# Shaping a minibinder for the small subunit of 3-isopropylmalate dehydratase

Target sequence: MERSGHARLLPDDVDTDQIIPGEYLNTIPEDQLGEHVLEGYDADFPERVADGDVLVAGKNFGLGSSREAAPIAIRNAGVAAVVAESFARIFYRNAINVGLPIAVVPGITEHVSEGDVVRVDLTEGRVENTTTGKSFSISPLPDDLTEILEAGGLVPLRQRQRTAEREAGRGAGRNEEGE

Starting binder, 67 residues: QEFTEEEEELLYILFLIYVQYQKGESGGKFDEEDKKEIREFFKEDLGDEFDEELFERFLERYEREYQ

Predicted starting complex, target first:
């Protein structure tokens, strides 16, 4: 799992209402949430973020609500990964569960400028500012979590696993039909 | 009495997520607050079918085997 894109810098303490204002959660379809990403932080942010960009944030990214809407909005904006100095615990869980690549890199904001190209390799456990050549080692993501990200989230992964189990059962000569 | 295979896999995945989170945040280990968050997730998902004793037993096993 490797992602690379232009950095969009964010400060410390960006919370879920800044990521996606609560007014949108029940008023627009989920697949449109990306059009309003980080609108609560900066009203012009949705116009500045491009498909494939990497968010580079300070400490405590994703504080607040436990709803999946915040990482979904980021994912649906086309953001390739989020790198932060730290995350709120539940945001981190929700990001992986919805297939948003995520990396904890203490000190990262001191080594990245707006628009730098940042490479995130979760399989090898490396984050690199390829514009400057600065590199950071991080704990590699275990294969089970990489599979979730590659499938686009936990729900798509479980669907693929159910299909594979049915086919393996048939290949093994079992007489049972269905699950 | 028993988790389904899907429930067991979900519990293990949530455990791995919080282990990974702790490695990144401070080099720490899976802790009681992580367990509390997984418990609440599972309670909301399973409702009356949630079995506290089974939950604790599986997590204790994962903690031993993973460390």

The site on the target combined a hydrophobic patch (Tyr92, Ile96, Leu141, Leu145 and Ile148) with charged surroundings: Arg89 and Arg93 on one helix, Arg158 and Arg162 on another, and the acidic Asp144. Loops around Phe87 and Ser139 offered backbone hydrogen bonds. The binder laid its first helix across the patch, while its second helix approached the target's Arg89 and Arg93.

All structures here were predicted, and every change in binding was computed from them rather than measured. Each variant was made from, and compared with, the best design so far, called the template.

## 1. Y21M

Tyr21, on the binder's first helix, hydrogen-bonded to the backbone of target Phe87 and rested against Phe87, Ala88, Arg89 and Tyr92. Swapping it for methionine left predicted binding about the same, and the template stayed. Met21 retained only the Arg89 and Tyr92 contacts, suggesting that this packing could suffice without the hydrogen bond.

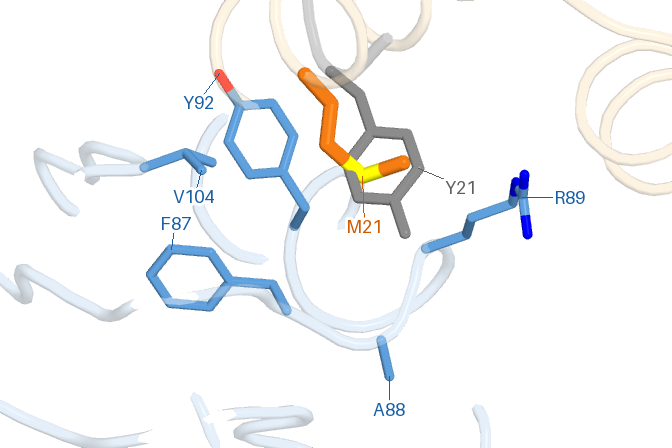
Y21M, with the old side chain in gray, the new one in orange and target residues, including Phe87, Arg89 and Tyr92, in blue. The close-ups each come from a single predicted structure, whose polar contacts are dashed; the text counts only contacts that most of the models share.

## 2. L16F

The binder's Leu16, also on the first helix, sat against target Asp144 and Leu145. With phenylalanine there, the modelled interaction got much weaker, and the swap was dropped. The binder could no longer be placed reliably on the target, perhaps because the rigid ring did not fit leucine's space.

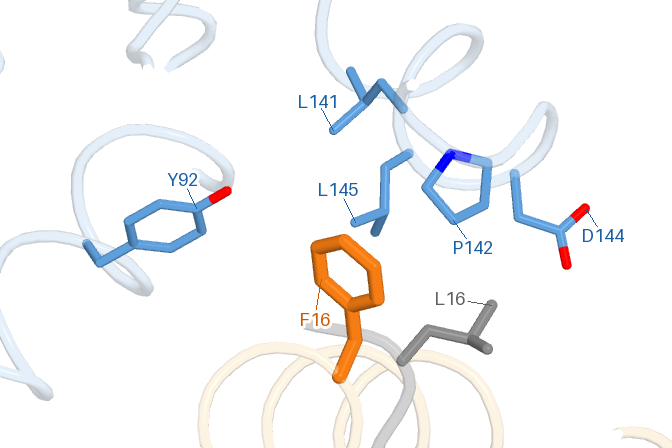
L16F near target Pro142, Asp144 and Leu145.

## 3. Q20K

One helical turn along, binder Gln20 hydrogen-bonded to the backbone of target Ser139 and Pro140 and touched Leu141 and Leu145. The lysine variant was expected to be a far weaker binder and was set aside. No dependable bound structure emerged. Lysine may have been unable to reproduce the amide's hydrogen bonding, while also bringing a charge close to hydrophobic residues.

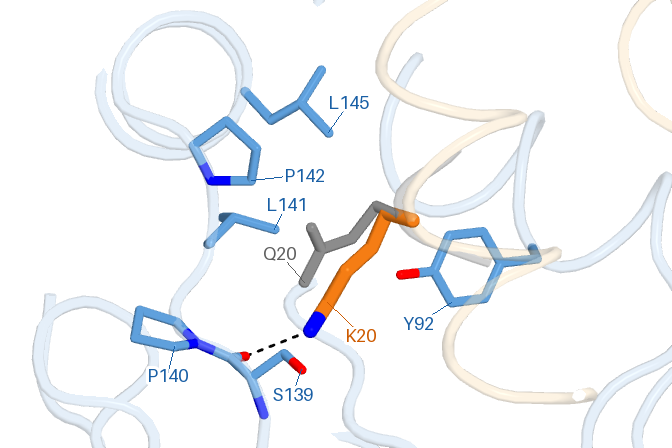
Q20K beside target Ser139, Pro140, Leu141 and Leu145.

## 4. Y21M + K23R + E33K

Y21M returned alongside swaps at binder Lys23, which touched target Ser139, and second-helix Glu33, which touched target Arg89. Predicted binding was essentially unchanged, so none was kept. Met21 packed as before, Arg23 still met Ser139, and Lys33 lay against Arg89 despite their shared positive charge. An acid at position 33 therefore seemed dispensable, at least in this combination.

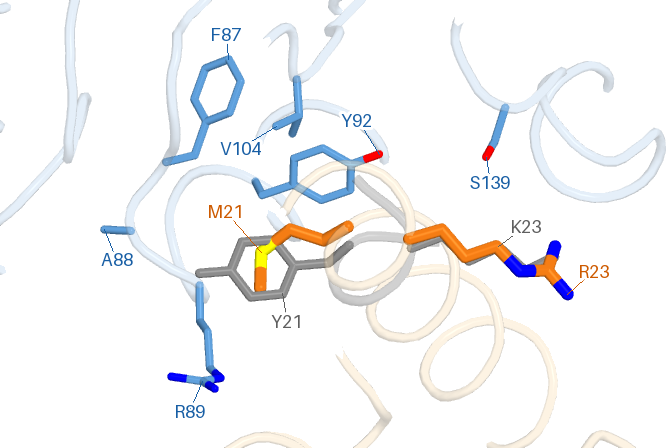
Y21M and K23R with target Phe87, Arg89, Tyr92 and Ser139.

## 5. Q1P

Gln1, at the binder's N-terminus, had no lasting contact with the target. Proline was expected to neither help nor hurt and was not adopted. It also stayed clear of the interface, which probably explains the result.

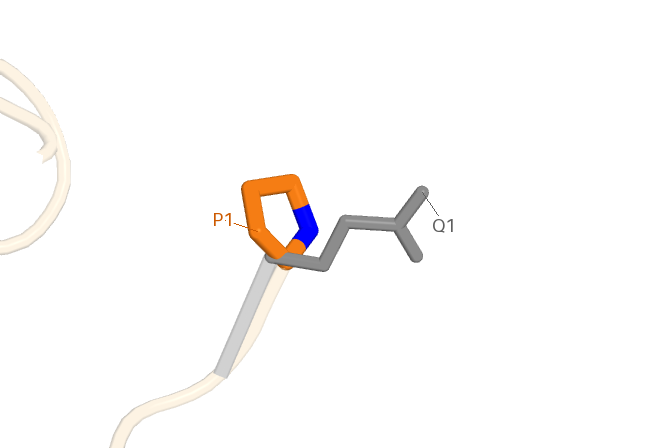
Q1P, with no target residue close enough to draw.

## 6. G24Y

Near the end of the first helix, binder Gly24 only grazed target Val104 and Pro106. Tyrosine reduced predicted binding, so glycine stayed. Tyr24 lay against target Val104 and Ser139 and hydrogen-bonded to the latter's backbone. However, binder Tyr21, Lys23 and Glu25 lost their packing against target Phe87, Ser139 and Ser86, respectively. The bulky ring probably made its contacts at its neighbours' expense.

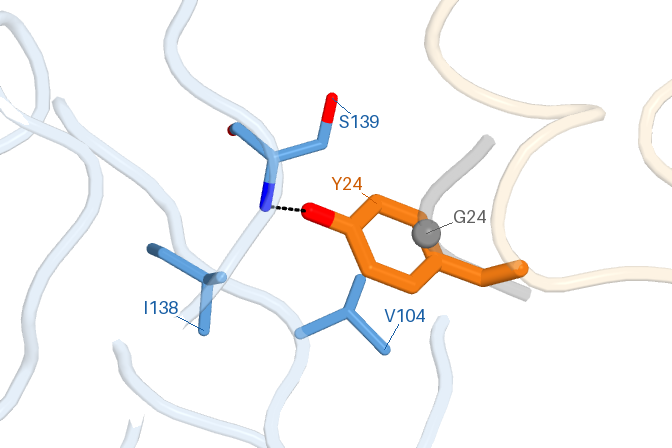
G24Y next to target Val104, Ile138 and Ser139.

## 7. F41Y

Phe41, on the binder's second helix, leaned on target Arg93. The modelled interaction held steady with tyrosine, and the template was retained. Tyr41 met the same arginine, and its extra hydroxyl apparently added little.

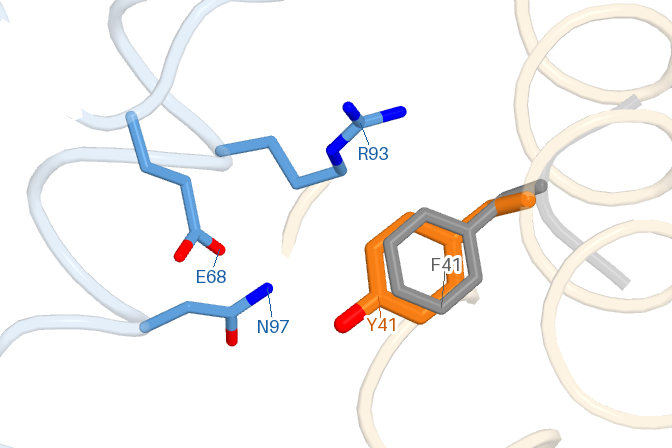
F41Y with target Glu68, Arg93 and Asn97.

## 8. Q22M

Binder Gln22, on the first helix, made only glancing contact with target Arg89. Methionine greatly improved predicted binding, and this variant became the template.

Met22 itself had no persistent target contact. Elsewhere, binder Leu10 gained packing against target Leu154, while target Arg89 gained a hydrogen bond from binder Tyr18 and packing from Phe41. Binder Gln20 and Glu25 gave up some of their contacts. Methionine favors helices and may have changed how the binder settled onto the site, but its own contacts did not explain the gain.

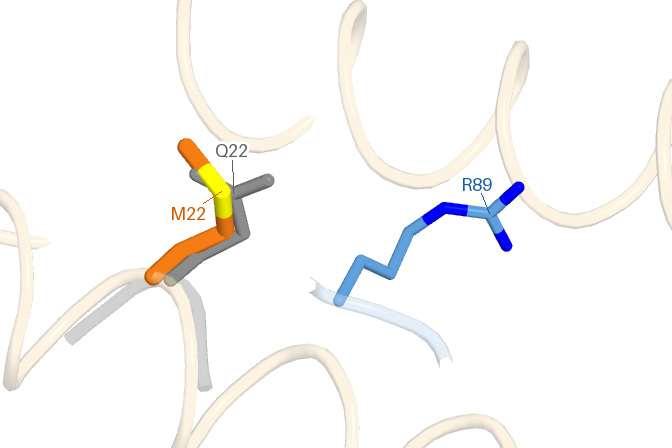
Q22M and target Arg89.

## 9. L16F

In the Met22 template, binder Leu16 still rested on target Asp144 and Leu145. Phenylalanine was again expected to hurt badly and was rejected. This time a bound structure was available: Phe16 touched target Pro142 and Asp144 but missed Leu145. Together with variant 2, this suggested that leucine's shape suited the spot better than a larger, flat hydrophobic group.

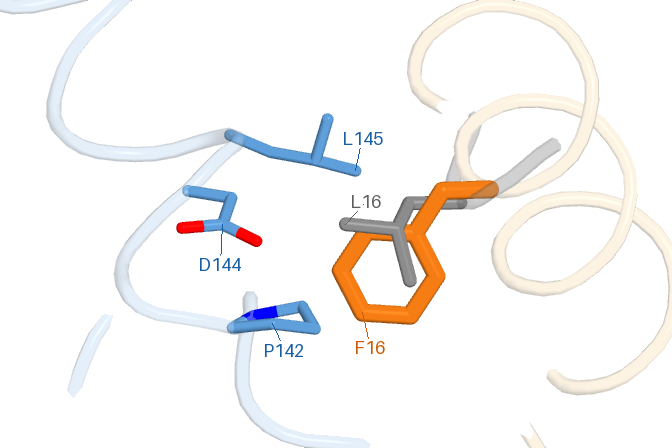
L16F in the Met22 template, beside target Pro142, Asp144 and Leu145.

## 10. I17L + Y21D + E25V

These swaps ran along one face of the first helix. Binder Ile17 nestled among target Tyr92, Arg93, Ile96 and Leu145; binder Tyr21 met target Phe87, Arg89 and Tyr92; and binder Glu25 touched target Ser86. Predicted binding was sharply reduced, and the variant was discarded. There was no trustworthy complex to inspect. A short, charged aspartate may have removed the packing that tyrosine and methionine both supplied, though either other swap could have contributed.

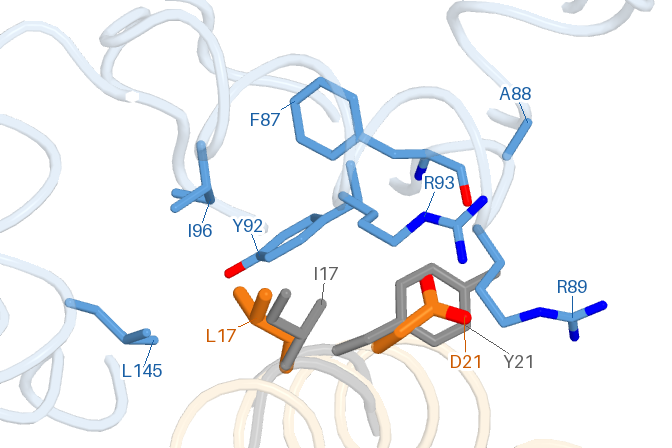
I17L and Y21D among target Phe87, Arg89, Tyr92, Arg93, Ile96 and Leu145.

## 11. Y12K + Y21I + F41Q

On the first helix, binder Tyr12 brushed target Asp144, and binder Tyr21 held its hydrogen bond to target Phe87. Binder Phe41 now rested on target Arg89. The combination was expected to be a weaker binder and went no further.

Lys12 formed a salt bridge with Asp144, and Gln41 hydrogen-bonded to Arg89. Yet Ile21 did not reach Phe87, and binder Tyr18 lost its contacts with target Arg89 and Arg93. Those losses may have outweighed the new polar contacts, although no single swap could be blamed.

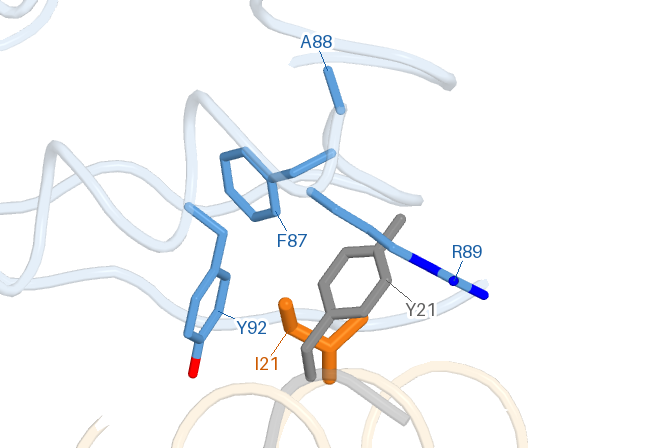
Y21I facing target Phe87, Ala88, Arg89 and Tyr92.

## 12. E6D

Early in the first helix, binder Glu6 formed salt bridges with target Arg158 and Arg162. Shortening it to aspartate made little difference to predicted binding, so glutamate remained. Asp6 reached the same arginines, suggesting that either acid was long enough.

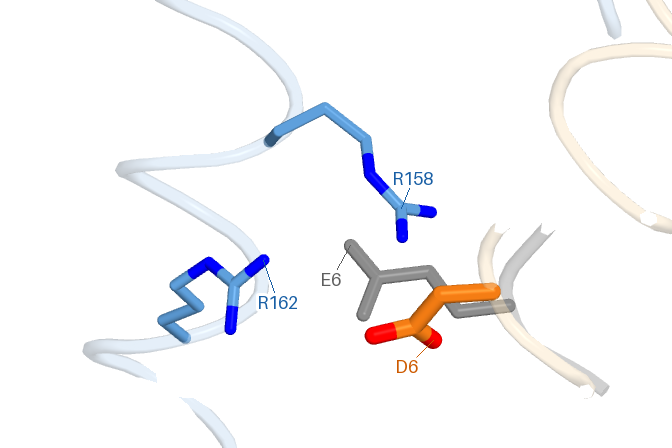
E6D with target Arg158 and Arg162.

## 13. L10Q

A turn further along, binder Leu10 lay against target Leu154 and Arg158. With glutamine, the modelled interaction was about as strong, and the template stood. Gln10 only skimmed Arg158, and binder Glu6 lost its salt bridge to target Arg162, while binder Ile13 gained contact with target Asp144. Leucine's packing here appeared to be optional.

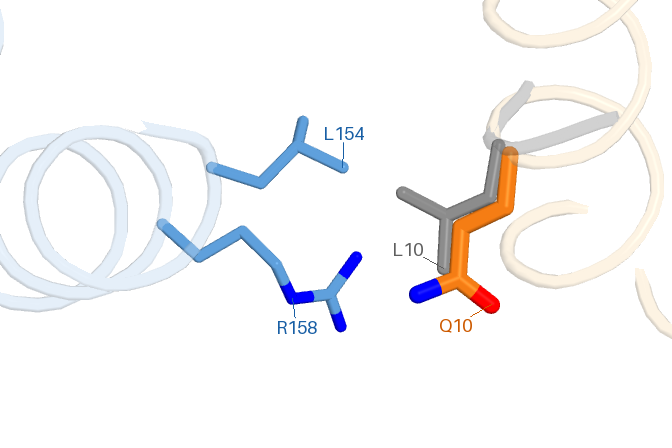
L10Q near target Leu154 and Arg158.

## 14. Y12W + K23R + E49F

Binder Tyr12 lightly touched target Asp144, binder Lys23 met target Ser139, and Glu49 sat in a binder loop without a regular target partner. Predicted binding stayed level, and the swaps were not carried forward. Trp12 hydrogen-bonded to Asp144 and Arg23 to Ser139, while Phe49 found no partner. The loss of binder Tyr66's hydrogen bond to Asp144 may have offset these additions.

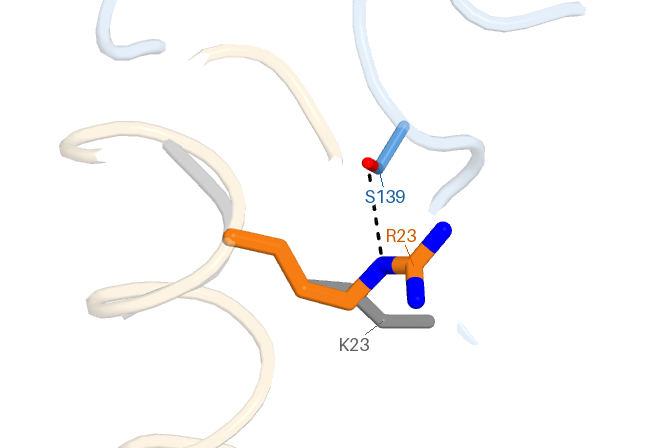
K23R beside target Ser139.

## 15. E9Y + Y12W + D34V

In the template, neither first-helix Glu9 nor second-helix Asp34 consistently touched the target, and Tyr12 just reached target Asp144. The modelled interaction got stronger, and all three swaps were kept.

Tyr9 lay against target Arg158, Trp12 again hydrogen-bonded to Asp144, and Val34 stayed off the interface. Binder Ile13 also gained packing against target Leu145, and binder Glu25 regained a hydrogen bond to the backbone of target Phe87. Aromatic rings sit well along arginine side chains, making Tyr9 a plausible contributor, but none of these swaps was tested alone.

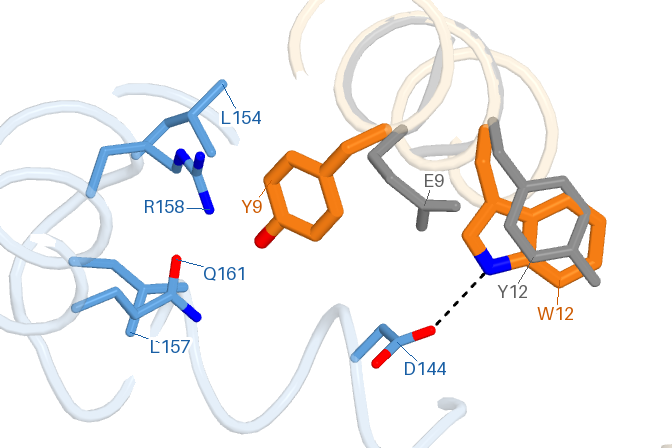
E9Y and Y12W with target Asp144, Leu154, Arg158 and Gln161.

## The final design and what the target wants

The best design was variant 15, carrying E9Y + Y12W + Q22M + D34V. Its interface was confidently predicted, and it was expected to be a much stronger binder than the starting design.

Final sequence: QEFTEEEEYLLWILFLIYVQYMKGESGGKFDEEVKKEIREFFKEDLGDEFDEELFERFLERYEREYQ

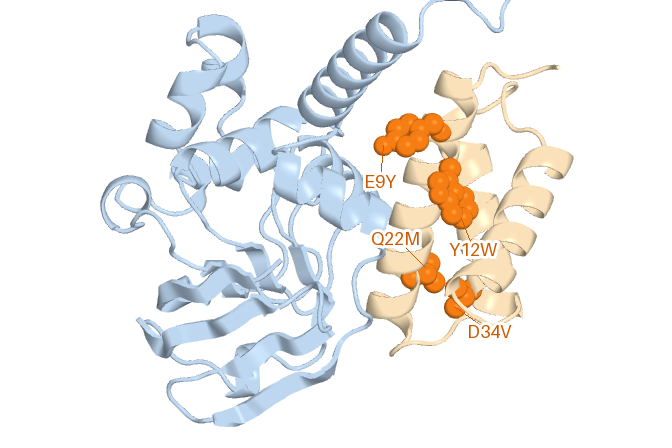
The final complex, with the target in pale blue, the binder in pale orange and side chains that differ from the start as orange spheres.

The predictions favored a first helix that set aliphatic side chains (Ile13, Leu16 and Ile17) on the hydrophobic patch around target Leu145. Beside them, binder Gln20 offered a neutral amide to the target's Ser139 backbone. Position 21 accepted tyrosine or methionine against target Arg89 and Tyr92. Methionine at binder position 22 gave the clearest predicted gain, despite making no steady contact itself.

Around this core, the favored design met the target's arginines with rings and acids: binder Tyr18, Phe41, Glu44 and Asp45 around Arg89 and Arg93, and binder Glu6 and Tyr9 around Arg158 and Arg162. Binder positions 1, 6, 10 and 41 tolerated the single swaps tried.

The predictions argued against aromatic bulk at binder positions 16 and 24 and lysine at 20. They also disfavored combinations containing aspartate or isoleucine at 21, though those swaps were never isolated. Extra hydrogen bonds or salt bridges did not reliably improve predicted binding, particularly when existing packing was lost.